Minibinder design against an RNase P p14-like protein from Hydra vulgaris

The target is Ribonuclease P protein subunit p14-like, from Hydra vulgaris.
Target sequence: MGKKKNVDNSITLLVHLELEDATQLTQFEYECAILSALESLHGQIGSAINFDIESYDQSFAKLTLNKSDMIKFWSALSLYGYYEGKRCAFRVAYDCQKINH
Starting binder design: QAFFDIEEILYKIFGYSKNEVKKIEKYLKIEEYEVNSADDAINIHEQLFEKYEYKSKQIYIDISLEDGKYKIFFVAILKQ

Structure prediction before any mutation:
């Protein structure tokens, strides 16, 4: 009675946000910055991408989303350059060995 | 410069210590690209992830826009 296929359609990214003045955002502000980045590059299609914040600490987060959305998500964050008038940079990484076990 | 970003990526983003960096240096892969459009940059991003996803322990990709050019910076730690 086991599944033939475990869910492999999700991916977890490590996402760090750096601001020019080293301001630390609340989790809510961090999520707003992500939504702004997605809309900025992809419009409503980007802002409709679902993601979960698995953990958040000092502008580092683990974000889980559908793997089919990963390229749009990752590219939008990378290209996002300003948050509320300040220079910012999302730094995105993927740990290939931490697949569900 | 790209090398400044390497130490930050290894220590801060990937989380290696100095001793651990010595062990993984020979598995370090760095690629850089410059293209003229966002669509080309996104395509390179997809190609790099496809090529390296199952060969790597960790992947970092940055896409930036500077002076009308899209620059892609890729760093991975390859599996042994």
Every structure, contact and ranking here is computed: a structure prediction model scores the interface of each variant, and nothing has been measured in a laboratory.

1. What happens when two residues on the binder's second strand change together, K57->S and I63->L? At the start, K57 pairs backbone to backbone with target C96 and rests its side chain on Q97, while I63 sits against S75, S78 and L79.
Result: K57->S/I63->L is predicted to be tolerated, scoring level with the starting design, which remains the current lead. S57 keeps the backbone pairing with C96 but no longer reaches Q97. L63 still covers S75 and L79, and its backbone now hydrogen-bonds to S78. Leucine and isoleucine are similar in size and greasiness, which probably helps this site absorb the swap.

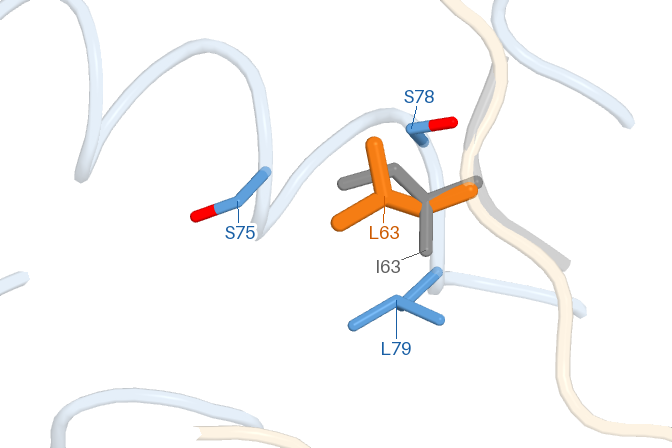
Close-up of I63->L, with the old side chain in gray, the new one in orange and target residues S75, S78 and L79 in blue. Each close-up shows one of several predicted models, with close polar atoms joined by dashes; the description keeps to bonds found in a majority of the models.

2. How does the current lead respond to E8->L on the first helix, combined with Y60->R on the second strand? E8 lies near target E18, a residue of the same charge. Y60 lies against target R91 and hydrogen-bonds to it.
Result: E8->L/Y60->R is predicted to be strongly damaging, and the current lead stays. L8 has no lasting contact with the target. R60 still lies along R91, but the hydrogen bond is gone and two positive charges now sit close together, a likely source of trouble. Elsewhere, binder K12 loses its salt bridge with E18 and I13 leaves R91. New hydrogen bonds from H45 to S75 and from E53 to Y94 do not make up the difference. The two substitutions were not separated.

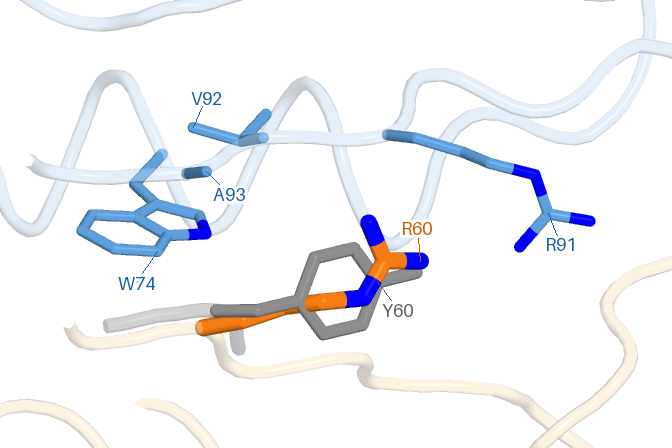
Close-up of Y60->R, with target residues W74, R91, V92 and A93.

3. What if the same tyrosine loses only its hydroxyl, Y60->F, while its strand neighbor is cut back to almost nothing, I61->G? In the current lead, I61 lays its side chain on target W74 and hydrogen-bonds to it through its backbone.
Result: Predicted affinity is lower for Y60->F/I61->G, so the current lead is kept. F60 cannot form the hydrogen bond to R91 and loses its contact there altogether. G61 keeps the backbone hydrogen bond to W74 but has no side chain to cover the ring. Lost polar contact at 60 and lost greasy contact at 61 are both plausible causes, and this design cannot apportion them.

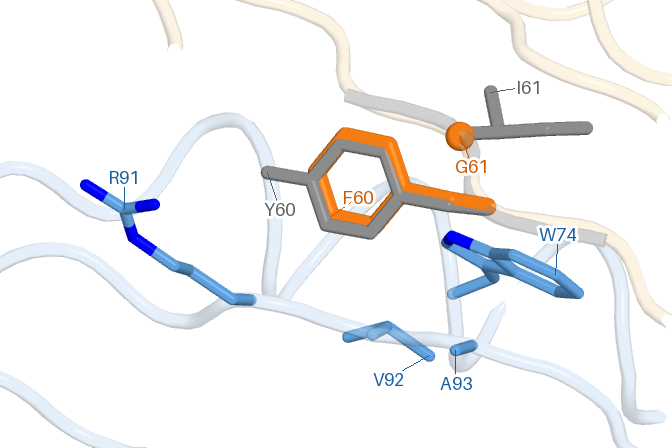
Close-up of Y60->F and I61->G, with target residues W74, R91, V92 and A93.

4. Can the first helix take a lysine at I13->K while the second strand takes a leucine at Q58->L? I13 touches target F60 and R91 in the current lead, and Q58 touches D95.
Result: I13->K/Q58->L is inferior by the score, and the current lead holds. K13 gives up both F60 and R91 and settles near H16 instead. L58 leaves D95 for A93. A charged lysine is probably a poorer partner than isoleucine for the aromatic F60, and it shares its charge with R91. Gains nearby, including a hydrogen bond from binder E53 to Y94, do not rescue the design, and the share due to Q58->L is unknown.

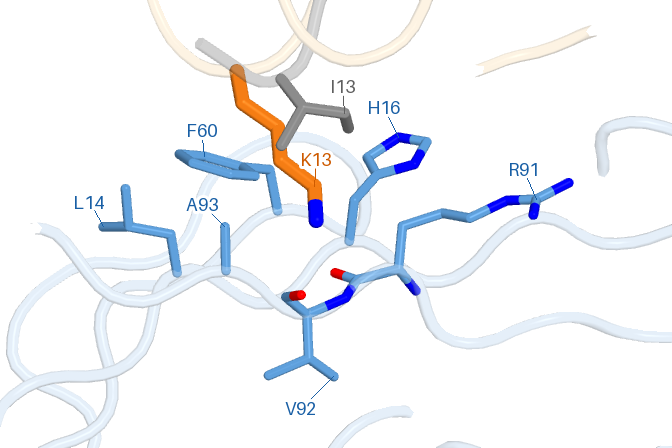
Close-up of I13->K, with target residues L14, H16, F60, R91, V92 and A93.

5. What follows from F4->L in the binder's N-terminal loop together with K57->E on the second strand? F4 has no lasting target contact in the current lead, and K57 pairs with C96 and rests on Q97.
Result: F4->L/K57->E is predicted to be advantageous, and this design becomes the current lead. L4 now lies against target R91. E57 keeps the backbone pairing with C96 but gives up Q97. Around R91 the contacts are reshuffled: the backbone of binder A2 hydrogen-bonds to it and D62 forms a salt bridge with it, while I13 moves off and Y60 loses its hydrogen bond. The opposite charges of D62 and R91 may contribute, but neither substitution can be credited alone.

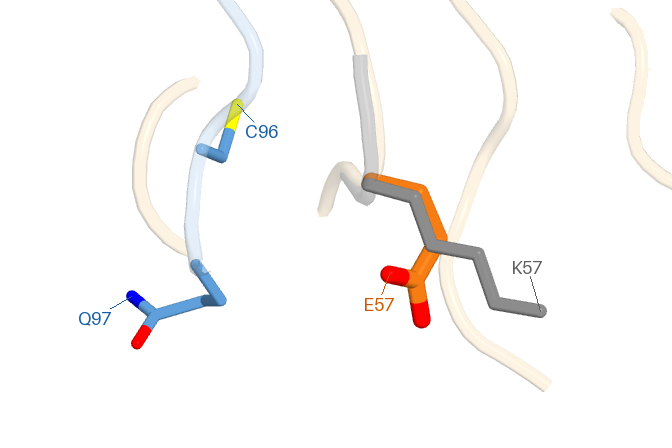
Close-up of K57->E, with target residues C96 and Q97.

6. Do two tyrosine hydroxyls matter in the new lead? Y54->S, at the end of the third helix, removes a whole ring that makes only slight contact with target K67. Y70->F, on the third strand, keeps the ring that sits on L79.
Result: There is essentially no change by the score with Y54->S/Y70->F, and the current lead is retained. S54 no longer meets K67. F70 covers L79 just as the tyrosine did, which suggests that the ring, rather than its hydroxyl, makes the useful contact. I13 regains R91 and E53 moves against Y94, so small gains accompany the small loss.

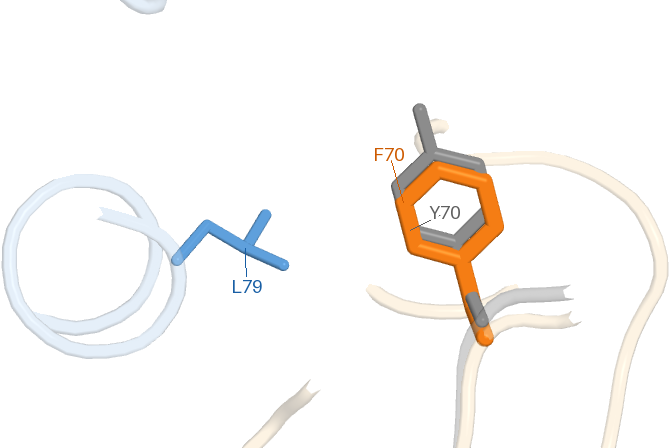
Close-up of Y70->F, with target residue L79.

7. Would larger aromatic side chains suit the second strand, with I61->W over target W74 and I63->Y beside S75, S78 and L79?
Result: I61->W/I63->Y is predicted to be damaging, and the current lead is unchanged. The contact list alone would not suggest this. W61 keeps both its backbone hydrogen bond and its side-chain contact with W74. Y63 keeps all three neighbors and adds a hydrogen bond to S75. Binder residues I13, I42 and I59 even pick up contacts. One possible reading is that the added bulk costs more than it gains, but the contacts do not show how.

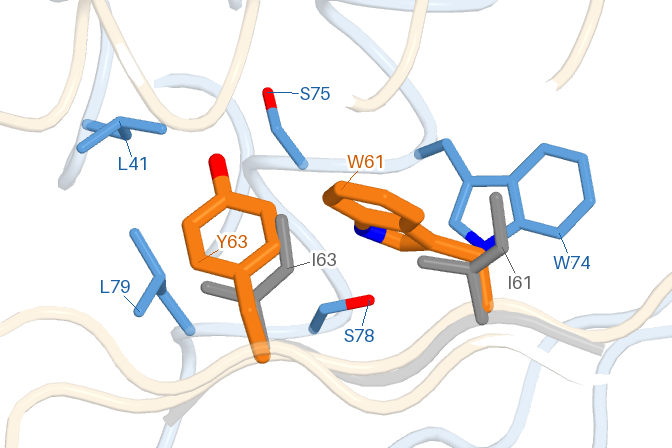
Close-up of I63->Y and I61->W, with target residues L41, W74, S75, S78 and L79.

8. How do two tyrosines fare in the binder's loops, L4->Y near the N-terminus and K79->Y near the C-terminus? In the current lead, L4 lies against target R91 and K79 against Q97.
Result: By the score, L4->Y/K79->Y is inferior, leaving the current lead in place. Y4 loses R91, and the backbone hydrogen bond from neighboring A2 to R91 disappears too. Y79 makes only fleeting contact with C96 and Q97. The weakened hold on R91 is a reasonable suspect, although I13 returns to that residue and the two substitutions were tested only as a pair.

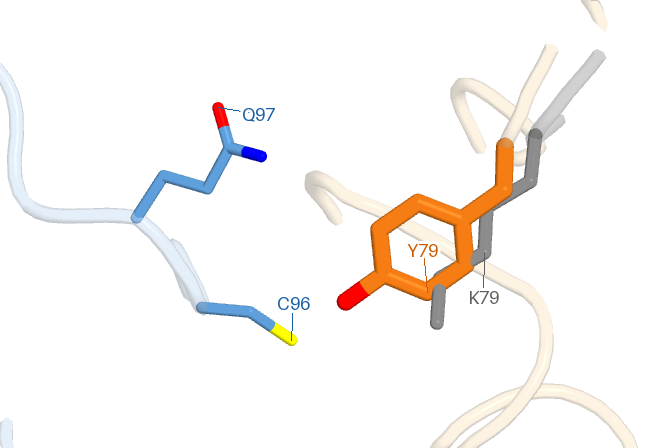
Close-up of K79->Y, with target residues C96 and Q97.

9. What do two greasy replacements do on the third helix, A38->V and H45->L? A38 has no lasting target contact in the current lead, while H45 sits against I71 and W74.
Result: Predicted affinity is higher with A38->V/H45->L, and this design takes over as the current lead. V38 reaches target L41. L45 keeps I71 and W74 and adds S75, where binder I42 joins it. Some contacts are lost, with F49 leaving I11 and Y94 and I59 leaving C96. Swapping polar histidine for leucine beside I71 and W74 plausibly suits this greasy patch, though V38 may also contribute.

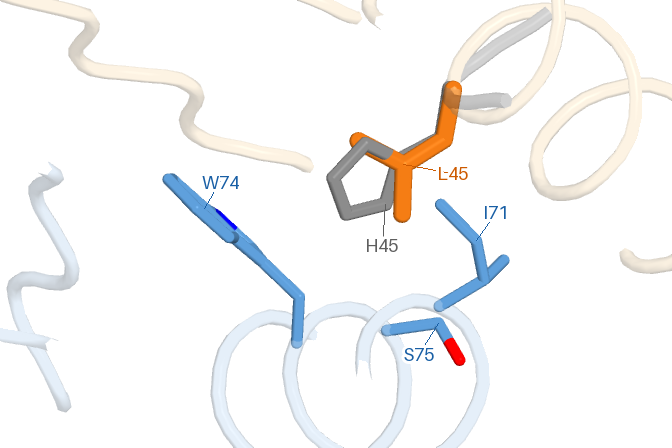
Close-up of H45->L, with target residues I71, W74 and S75.

10. Can the second strand accept a proline at E57->P along with a phenylalanine at I63->F? In the current lead, E57 pairs with C96 through its backbone and also touches it with its side chain, while I63 covers S75, S78 and L79.
Result: E57->P/I63->F is predicted to be severely damaging, so the current lead stands. P57 still shows backbone pairing with C96, and F63 still meets all three of its target neighbors. The losses lie elsewhere: Q1 drops its hydrogen bond to the backbone of S78, I42 leaves S75 and L45 leaves W74. The larger ring at 63 may disturb its surroundings, but that remains a guess, and the proline could equally be responsible.

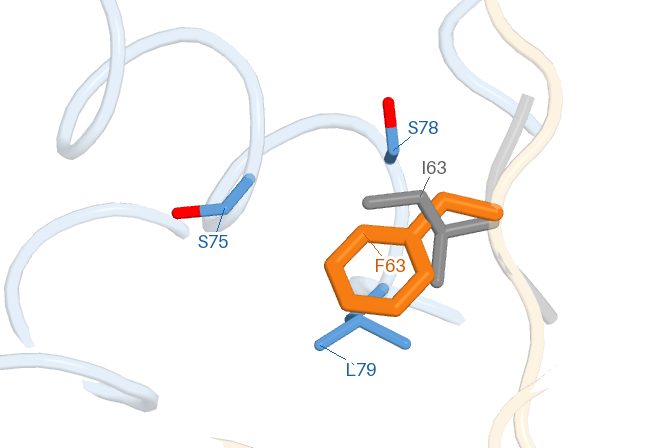
Close-up of I63->F, with target residues S75, S78 and L79.

11. How sensitive is the binder's N-terminus to Q1->H/A2->S? In the current lead, Q1 rests on target A89 and its side chain hydrogen-bonds to the backbone of S78. A2 hydrogen-bonds to R91 through its own backbone.
Result: This pair is predicted to be tolerated, with no meaningful shift, and the current lead remains. H1 keeps A89 but loses the hydrogen bond to S78. S2 keeps the bond to R91, as might be expected when the backbone makes it. Extra contacts from K12 and I13 to F60, and from K12 to H16, may offset the loss.

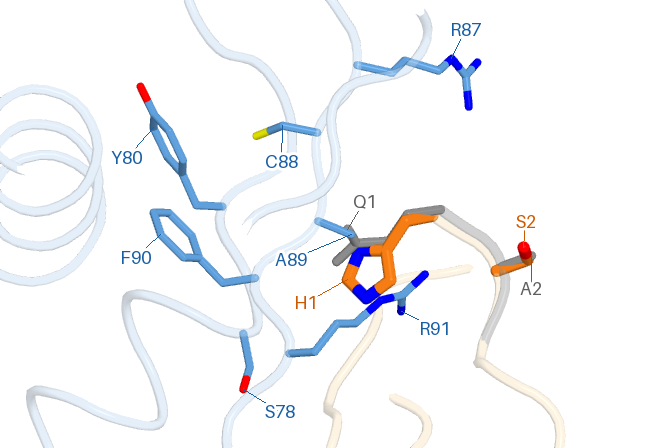
Close-up of Q1->H and A2->S, with target residues S78, Y80, R87, C88, A89, F90 and R91.

12. What happens when two second-strand residues change only modestly, E57->D and I59->L? In the current lead, both pair backbone to backbone with the target, E57 with C96 and I59 with Y94.
Result: E57->D/I59->L is far inferior by the score, and the current lead is kept. Both backbone pairings survive. D57 adds a hydrogen bond to Q97, and L59 gains side-chain contact with Y94 and C96. The visible loss is at neighboring Q58, which gives up its hydrogen bond and its packing with D95. That seems too little to account for so large a drop, so the contacts leave this result largely unexplained.

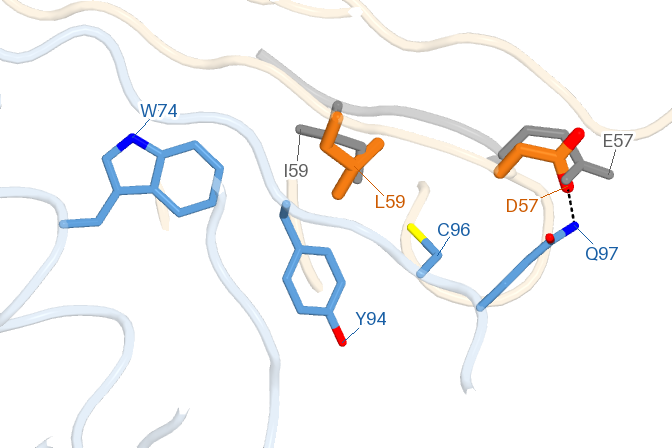
Close-up of I59->L and E57->D, with target residues W74, Y94, C96 and Q97.

13. What is the effect of K12->I on the first helix with Q58->P on the second strand? K12 has no lasting target contact in the current lead, while Q58 hydrogen-bonds to D95 and lies against it.
Result: The score barely moves for K12->I/Q58->P, and the current lead is not replaced. I12 only grazes F60. P58 swaps D95 for C96. Several contacts vanish nearby, among them the backbone pairing of E57 with C96, the salt bridge from D62 to R91 and the hydrogen bond from Y54 to K67. I13 gains F60 and F49 gains Y94, and these greasy contacts may compensate.

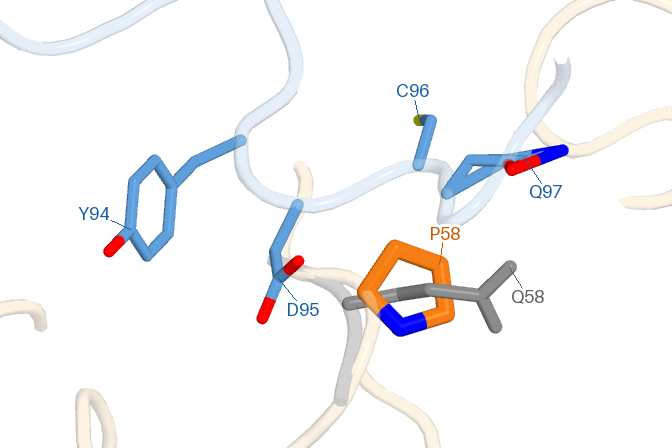
Close-up of Q58->P, with target residues Y94, D95, C96 and Q97.

14. Can two third-helix residues be trimmed, E46->D and F49->L? In the current lead, E46 touches target I71, and F49 sits on M70 and W74.
Result: E46->D/F49->L is neither better nor worse to any clear degree, and the current lead continues. D46 stays on I71, and L49 stays on both M70 and W74. The replacement leucine is also greasy, which probably explains why it can stand in for the ring. Q58 loses D95 once more, while I59 reaches C96 and Y60 reaches V92.

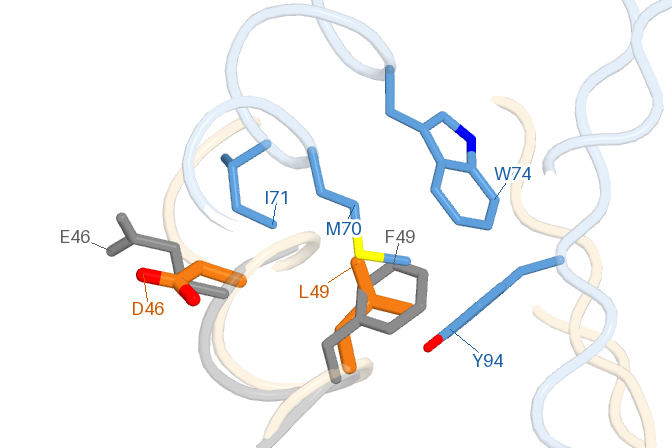
Close-up of F49->L and E46->D, with target residues M70, I71, W74 and Y94.

15. What if the middle of the second strand changes character, with I59->D and Y60->L? In the current lead, I59 pairs with Y94 through its backbone, and Y60 lies against R91.
Result: I59->D/Y60->L is predicted to be highly damaging, and the current lead survives. The model cannot place D59 or L60 with confidence, so their new contacts cannot be read. A charged aspartate where a greasy isoleucine stood is a plausible cause, but the loss of the tyrosine may matter as well.

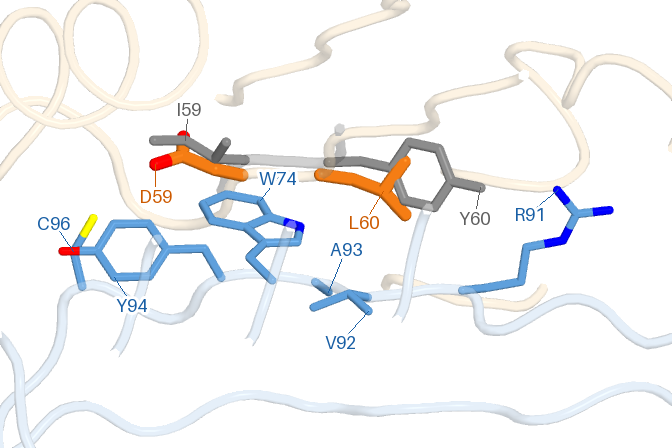
Close-up of I59->D and Y60->L, with target residues W74, R91, V92, A93, Y94 and C96.

16. Does a large ring suit the third helix at E46->F, alongside a longer polar side chain in the following loop at S56->Q? E46 touches I71 in the current lead, and S56 has no lasting target contact.
Result: Predicted affinity is lower with E46->F/S56->Q, and the current lead is retained. F46 still meets I71, and Q56 only skims Y94. Meanwhile Q1 loses its hydrogen bond to the backbone of S78, I42 leaves S75 and L45 leaves W74. The bulk of phenylalanine may upset these neighbors, though the pairing leaves this open.

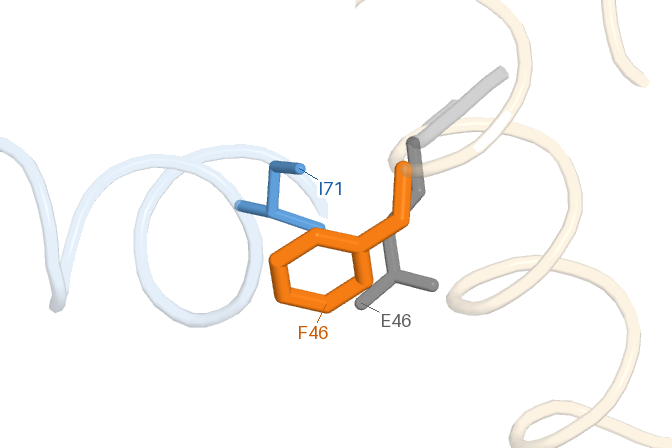
Close-up of E46->F, with target residue I71.

The best design of the run carries F4->L/K57->E and A38->V/H45->L, and is predicted to be far superior to the starting design.
Final binder design: QAFLDIEEILYKIFGYSKNEVKKIEKYLKIEEYEVNSVDDAINILEQLFEKYEYKSEQIYIDISLEDGKYKIFFVAILKQ

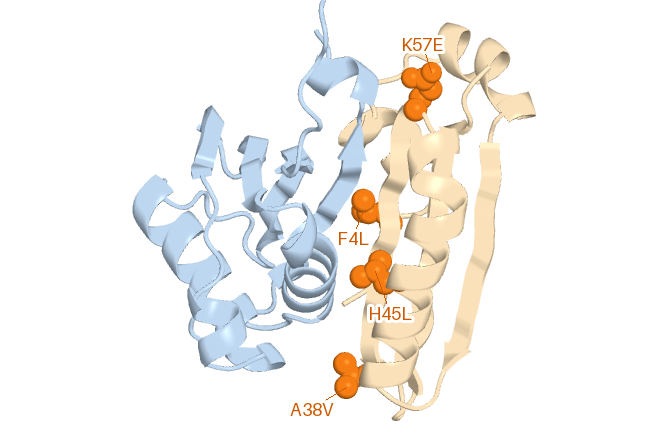
The whole final complex, with the target in pale blue, the binder in pale orange and the side chains that differ from the start shown as orange spheres.

What does this target want from a binder? The predictions favor a second strand paired with target Y94 and C96 and carrying greasy, medium-sized side chains at 61 and 63. Both glycine and tryptophan at 61 came with losses, as did tyrosine and phenylalanine at 63, whereas leucine at 63 was tolerated. Position 59 looks sensitive, since both leucine and aspartate there accompanied steep drops. Position 60 favors tyrosine beside R91: arginine, phenylalanine and leucine all appeared in weaker designs. At 57, glutamate belongs to the final design and serine was tolerated earlier, while proline and aspartate came with large losses. Q58 seems more replaceable, as proline was tolerated there.

On the third helix, leucine at 45 and valine at 38 suit the greasy surface around I71, W74 and L41. Position 49 accepts phenylalanine or leucine, and 46 accepts glutamate or aspartate but was weaker with phenylalanine. On the first helix, greasy I13 looks preferable to lysine. In the N-terminal loop, leucine at 4 looks preferable to tyrosine. R91 appears to welcome a negative partner such as D62, and placing a positive charge beside it is best avoided. Because every design changed two residues at once, these remain predicted preferences, not proven effects of single positions.